# Mutants of a minibinder against a MobA-like NTP transferase

The starting design was a helical minibinder of 65 residues, modelled with its first helix lying against a MobA-like NTP transferase domain-containing protein from Bacillaceae.

Starting design: SDEERLLIILNLVVAKALVYMSEEGLTIEEAIEKVRKGPLGRYKLTDEQREKVVEKLRKIKEAEQ

Target: MTGAGLILAGGQSKRYGKQKLFENYHNQPLVNQSIQAFKQANLPYFIVTNDELANDFEGKGPIIVEQTAHLGPLSALCTGLEQIQSLGYSYGHVLAGDLPFIEASFILAMKRYAESFPEPTILLPVQNEREQPLHAIYRLACLPTIQALLPEQTSMRALYKARHTKRLSFPNDVRFFKNINRPTDWRD

Backbone model:
């Protein structure tokens, strides 16, 4: 069973814009944090983005371009899972591109959960009662369900209702799930 | 639940120790000590929990052979 990382970098916050992924955080573009986490965990990864942003990711790793931009995270996940299926991987571990405090240890811990719990189709982190769909592991078994939900349903919650999902309650004070939504979120 | 959070904390300690062992060449004991000095050190492990972490790391290293 081999996993691949999927950095979902095609959705942008209107408040902060798409440039936040490329703004420096400790002297490196913010998206590099997710890239480095996969590299340190020794997990192959792919950047799922749109044609508007694809050139901005040149040199950062393999790129998967969505055919239709801005259809939401379920559509981006579908595209990513289709590609890694064609390459022979058995699951995708999703990360967003705006995670300043993500670490390889999170990825390794989730990989160990995937190995320990082979029956759930989805391993979904939860912190402070909030589901973290852009930190979750999605096995390829969810791909037919995702394809059946699209294009009408774009919500990740519809997927969780339809597939066997194991929720993993993380401690409230780990920082893996903090993202950057505004400039003041840059504090360490 | 508190039991699930404890399991997740123990897995994070194991995962962080593995990163230290891989990148810095530390022994299991050295890696666990380094984890204790970092942010995860706030979660004080009992002797029994520490022994579980050591055993998991030992099994992972054995499986890599």
């Amino acid at each position: 069973m081999t996993g691949a990382g999927l950095i979902l970098a095609g959705g942008q916050s209107k408040r902060y814009g798409k440039q936040k992924l490329f703004e420096n955080y400790h002297n490196q573009p913010l998206v590099n944090q997710s890239i480095q986490a996969f590299k340190q965990a020794n997990l192959p990864y792919f950047i799922v983005t749109n044609d508007e942003l694809a050139n901005d990711f040149e040199g950062k790793g393999p790129i998967i371009v969505e055919q239709t931009a801005h259809l939401g995270p379920l559509s981006a996940l579908c595209t990513g899972l289709e590609q890694i299926q064609s390459l022979g991987y058995s699951y995708g571990h999703v990360l967003a591109g705006d995670l300043p405090f993500i670490e390889a240890s999170f990825i390794l811990a989730m990989k160990r959960y995937a190995e320990s719990f082979p029956e759930p189709t989805i391993l979904l982190p939860v912190q402070n009662e909030r589901e973290q769909p852009l930190h979750a592991i999605y096995r390829l078994a969810c791909l037919p369900t995702i394809q059946a939900l699209l294009p009408e349903q774009t919500s990740m919650r519809a997927l969780y209702k339809a597939r066997h999902t194991k929720r993993l309650s993380f401690p409230n004070d780990v920082r893996f799930f903090k993202n950057i939504n505004r400039p003041t979120d840059w504090r360490d | 639940s508190d039991e699930e959070r404890l399991l997740i904390i123990l897995n994070l300690v194991v995962a962080k120790a593995l990163v230290y062992m891989s990148e810095e060449g530390l022994t299991i004991e050295e890696a666990i000590e380094k984890v204790r000095k970092g942010p995860l050190g706030r979660y004080k492990l009992t002797d029994e929990q520490r022994e579980k972490v050591v055993e998991k790391l030992r099994k992972i290293k054995e499986a890599e052979q």

On binder helix 1, I8, I9 and L12 covered a largely hydrophobic target patch that included A109, Y113, F170, P171 and F176. Further along, A15, K16 and V19 met the target helix around S105, and K16 formed a salt bridge with target E103. Binder Y43, on helix 3, hydrogen-bonded to target D173, while I60, on helix 4, rested against target R112.

All structures and outcomes here were computed rather than measured, with each mutant judged by comparing its predicted interface with its parent's. The parent sequence means the best design at that point, and all mutations were in the binder.

1. I8A left predicted binding about the same. Isoleucine had touched target Y113, L168, S169 and F170. Alanine kept the F170 contact and made a backbone hydrogen bond to Y113, while binder E4 and R5 picked up S169, perhaps offsetting the lost packing. The starting design remained the parent sequence.

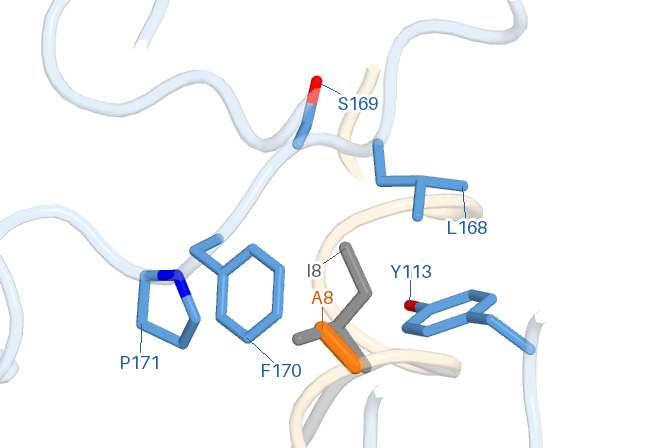
I8A beside target Y113, L168, S169 and F170, with the old side chain in gray, the new one in orange and target residues in blue. Each close-up shows one of several predicted models, with close polar atoms joined by dashes; the text counts only contacts that most of the models share.

2. With L12I, predicted affinity fell. Leucine had nestled against target A109, F170 and F176, whereas the mutant could not be placed reliably. The two side chains are equal in size, which suggests that shape mattered: isoleucine branches closer to the backbone and also suits helices less well. L12 stayed.

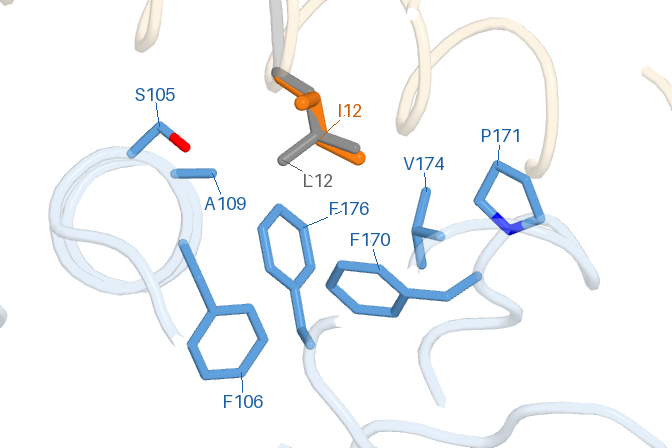
L12I among target F106, A109, F170 and F176.

3. I60W made no appreciable difference to the modelled interface and was not kept. Isoleucine had leaned on target R112, which tryptophan only grazed, so the larger ring apparently added nothing useful.

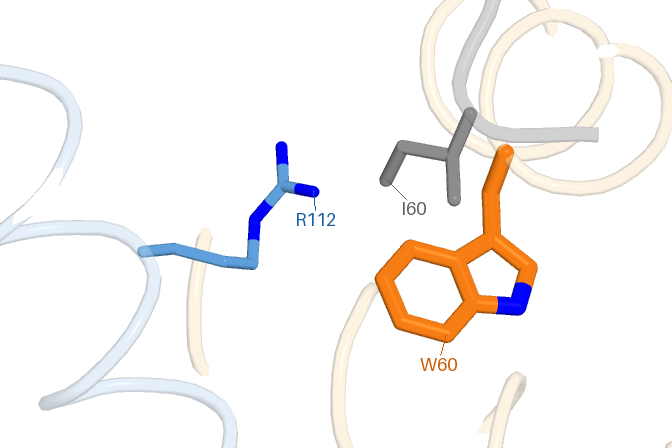
I60W next to target R112.

4. L7Q improved the modelled interface. Leucine, on helix 1, had only brushed target Y113, while the glutamine mutant formed a backbone hydrogen bond with it. A polar residue may have suited this marginal position and let the helix settle closer. This mutant became the parent sequence.

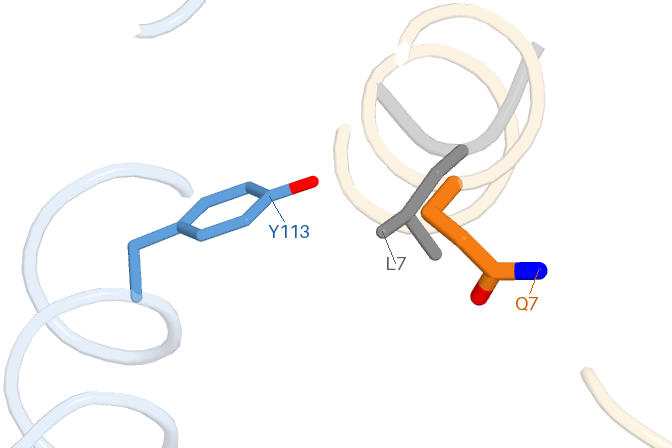
L7Q next to target Y113.

5. E4Y and R42N together made predicted binding far weaker, and both were dropped. E4, on helix 1, had lightly touched target K166, and R42, on helix 3, had formed a salt bridge with target D173. The mutant had no dependable binding mode. Losing the salt bridge was a plausible cause, but neither mutation was tested alone.

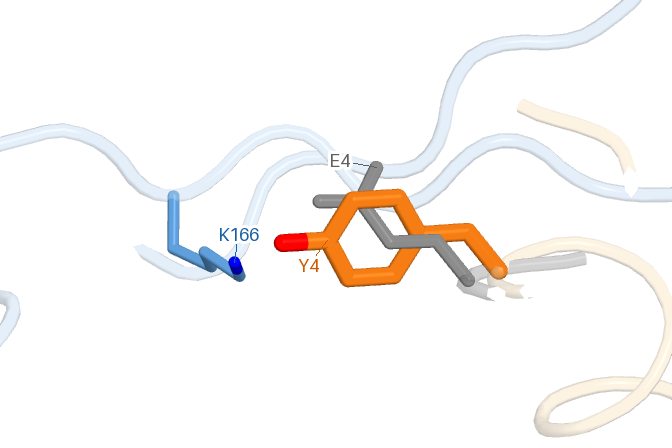
E4Y near target K166.

6. I8Y caused a large fall in predicted affinity and was discarded. In the parent sequence, I8 lay against target Y113, L168, S169 and F170, with a backbone hydrogen bond to Y113. With tyrosine the binder's placement became uncertain, probably because the ring was too bulky for that space.

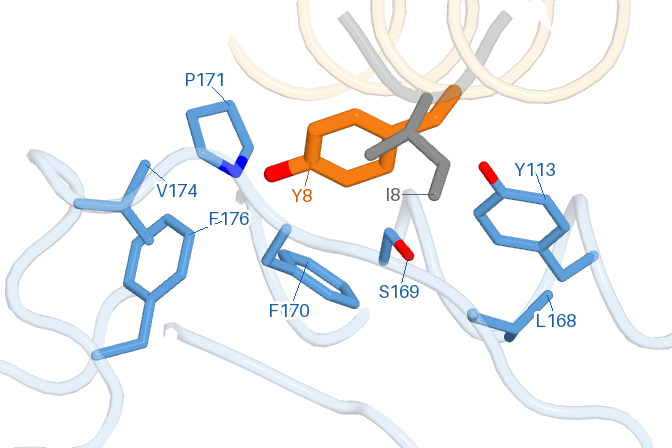
I8Y among target Y113, L168, F170 and F176.

7. The modelled interface deteriorated sharply with A15R. Alanine's methyl group had fitted against S105, L108 and A109 on the target helix, and no convincing complex emerged with arginine. The two helices likely ran too close here to admit a long, charged side chain. The parent sequence was retained.

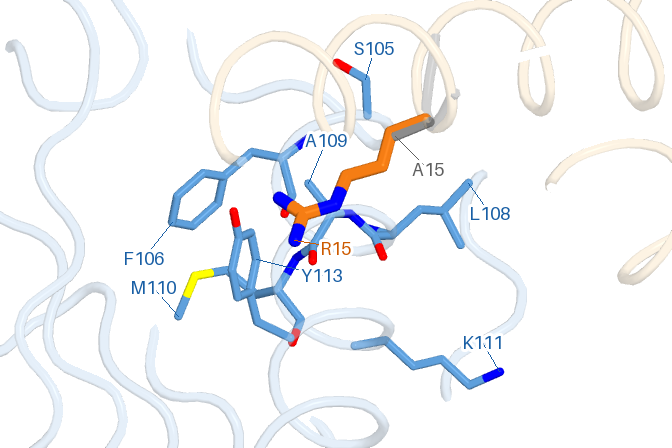
A15R laid onto the earlier design's pose, with target S105, L108 and A109.

8. Predicted affinity held level with K56Y, which was not adopted. Lysine, on helix 4, had placed a positive charge near target R112. Tyrosine removed that charge but hardly reached the arginine, suggesting that relief of the repulsion was worth little by itself.

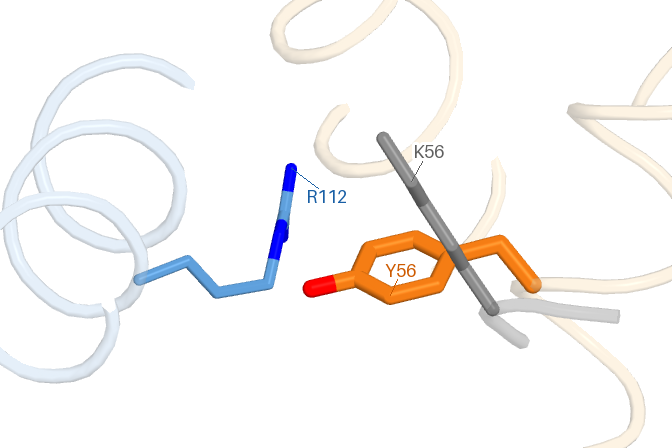
K56Y beside target R112.

9. Combining K16M with L18F greatly weakened predicted binding, and the pair was set aside. K16 had paired with target E103 and touched S105, while L18 had skimmed target L108. The mutant found no reliable position. The lost salt bridge, a nonpolar residue beside polar ones or the added ring could each have contributed.

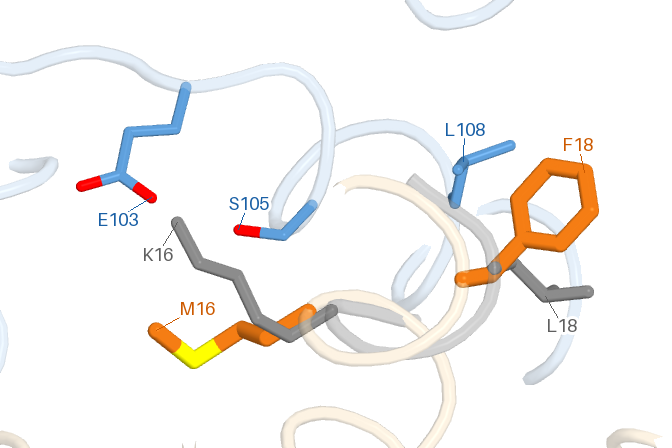
K16M and L18F with target E103, S105 and L108.

10. I60L left the modelled interface essentially as good as before. Isoleucine made only glancing contact with target R112 in this parent sequence, and leucine sat against it more fully. The closer contact brought no evident benefit, so I60 stayed.

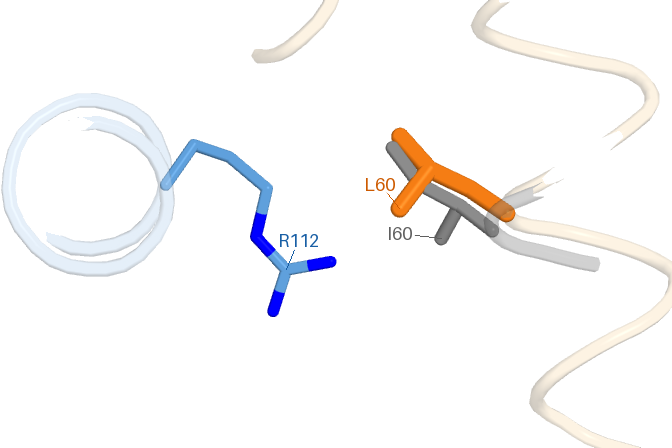
I60L beside target R112.

11. L18W with E23Q produced no clear change in predicted binding, and neither was carried forward. Tryptophan, like leucine, scarcely met target L108. Glutamine at position 23, also on helix 1, made fuller contact with target Q40, but binder Y43 lost its packing against target P171. These small shifts may have cancelled out.

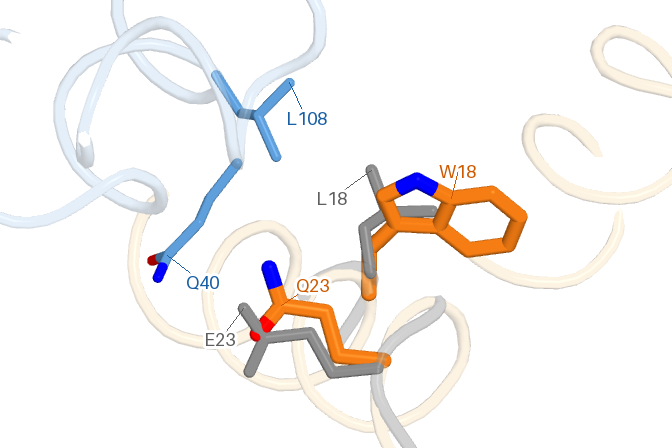
E23Q and L18W with target Q40 and L108.

12. Predicted affinity fell steeply with I8P, which was rejected. Isoleucine's packing around target Y113 and F170 and its backbone hydrogen bond gave way to a poorly defined complex. Proline lacks the amide hydrogen that a helix uses for its own bonding, so it probably distorted helix 1.

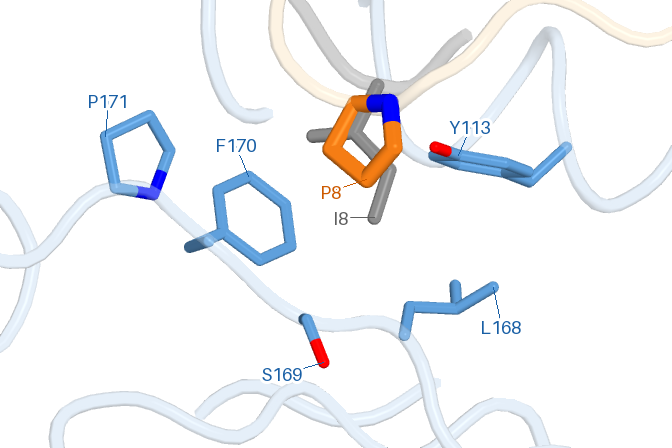
I8P among target Y113, L168, S169 and F170.

13. R5N plus E23T gave weaker predicted binding, leaving the parent sequence in place. Asparagine kept arginine's faint contact with target S169, and threonine lost glutamate's faint contact with target Q40. Such small differences did not clearly explain the result, though both new residues favor helices less than those they replaced.

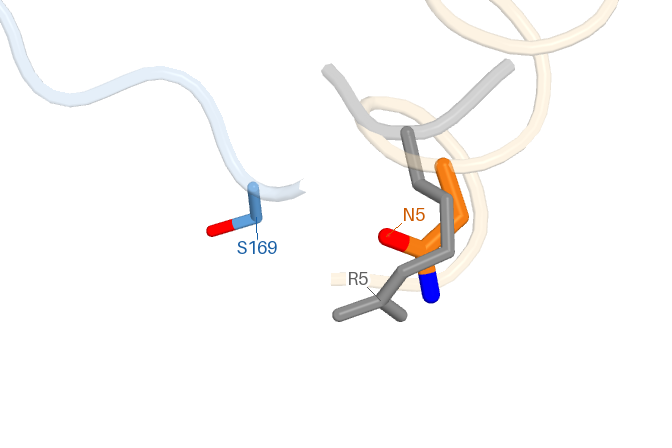
R5N near target S169.

14. A15G and K16Q together greatly improved the modelled interface. Alanine had pressed on target S105, L108 and A109, whereas glycine only brushed the first two. Glutamine kept the S105 contact but gave up the salt bridge to target E103. Elsewhere, binder L12 gained packing against target A109, and R42 and Y43 engaged target D173 further, through a hydrogen bond to its backbone and through packing, respectively. Binder V19 left target A104, and K56 no longer lay close to target R112. The binder may have reseated itself more favorably, though neither mutation could be credited alone. Both entered the parent sequence.

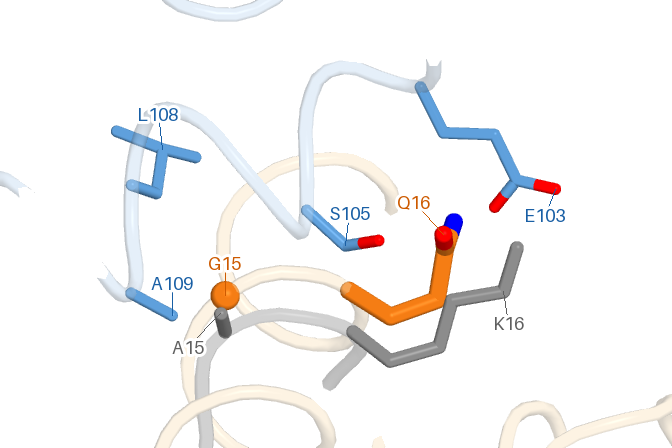
A15G and K16Q with target E103, S105, L108 and A109.

15. E23L made predicted binding much weaker. In the new parent sequence, E23 both lay against target Q40 and hydrogen-bonded to it. Leucine preserved the packing but could not make the bond, and a new contact between binder R5 and target S169 did not compensate. The polar interaction appeared to matter, and E23 was kept.

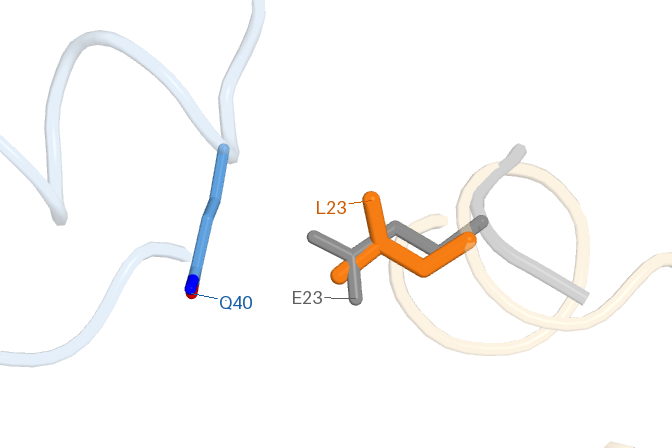
E23L beside target Q40.

16. Predicted affinity rose with R50I and K56E, both on helix 4. Position 50 had no lasting target contact before or after, while E56 lightly touched target R112, which K56 had not steadily reached. Binder V14 gained packing against R112 as I60 lost it. Attraction between glutamate and arginine was a reasonable explanation, although R50I may have acted through the binder's fold. Both were carried forward.

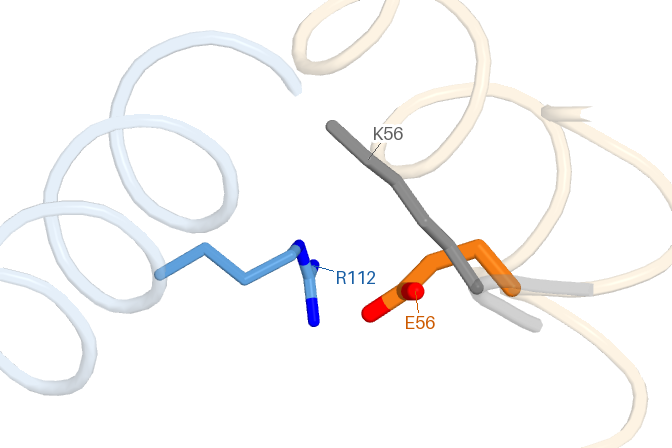
K56E beside target R112.

17. I8A, made in this later parent sequence, strengthened predicted binding and was kept. Alanine retained the backbone hydrogen bond to target Y113 and the contact with F170, but shed isoleucine's other packing. As in mutant 1, binder E4 hydrogen-bonded to target S169 and R5 lay against it, and this time Q7 also settled against Y113. Binder E23 lost its packing with target Q40, and R42 its bond to the backbone of target D173. Since I8A had earlier been neutral, its benefit seemed to depend on the intervening mutations.

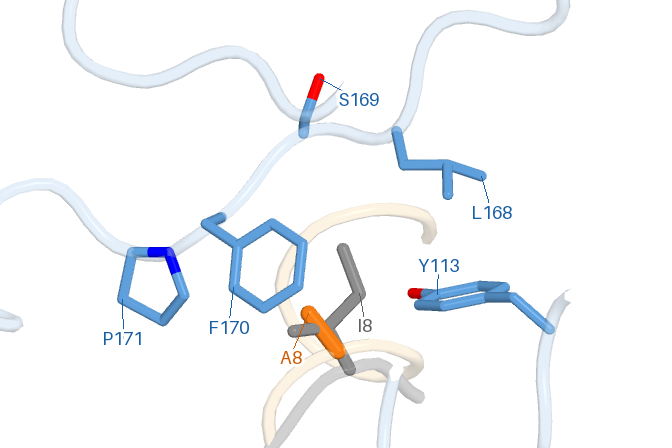
I8A with target Y113, L168, S169, F170 and P171.

The best design was mutant 17, which carried L7Q, I8A, A15G, K16Q, R50I and K56E. Its interface was modelled with confidence, and its predicted binding was far stronger than that of the starting design.

Final design: SDEERLQAILNLVVGQALVYMSEEGLTIEEAIEKVRKGPLGRYKLTDEQIEKVVEELRKIKEAEQ

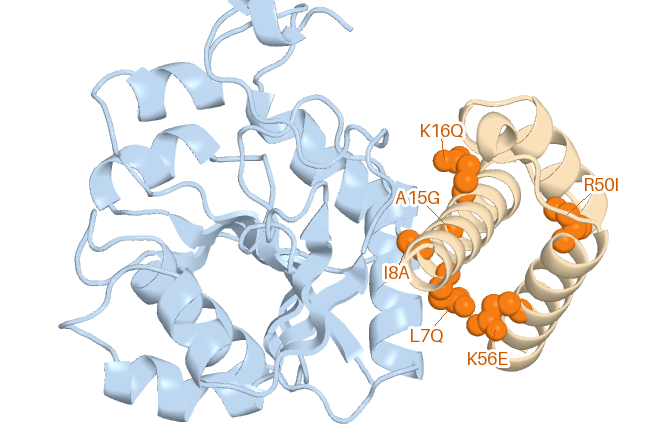
The whole final complex, with the target in pale blue, the binder in pale orange and side chains that differ from the start as orange spheres.

Against this target, the predictions favored an interface carried by binder helix 1, with leucine at position 12 against target F106, A109, F170 and F176, and I9 against target P171. Small residues suited the flanking positions: alanine at 8 in the final background, and glycine at 15 when paired with glutamine at 16. With that pair, the salt bridge to target E103 was dispensable.

Around this core, the predictions favored polar partners: binder Q7 at target Y113, E4 and R5 at target S169, a hydrogen-bonding side chain at position 23 for target Q40, and R42 and Y43 at target D173. Binder N11, V14, E56 and I60 surrounded target R112 in the final model. An acidic residue at 56 was favored in company with R50I, while position 60 tolerated other hydrophobic residues.

The predictions argued against tyrosine or proline at binder position 8, isoleucine at 12, arginine at 15 and leucine at 23. They also disfavored E4Y with R42N, K16M with L18F, and R5N with E23T, each assessed only as a pair.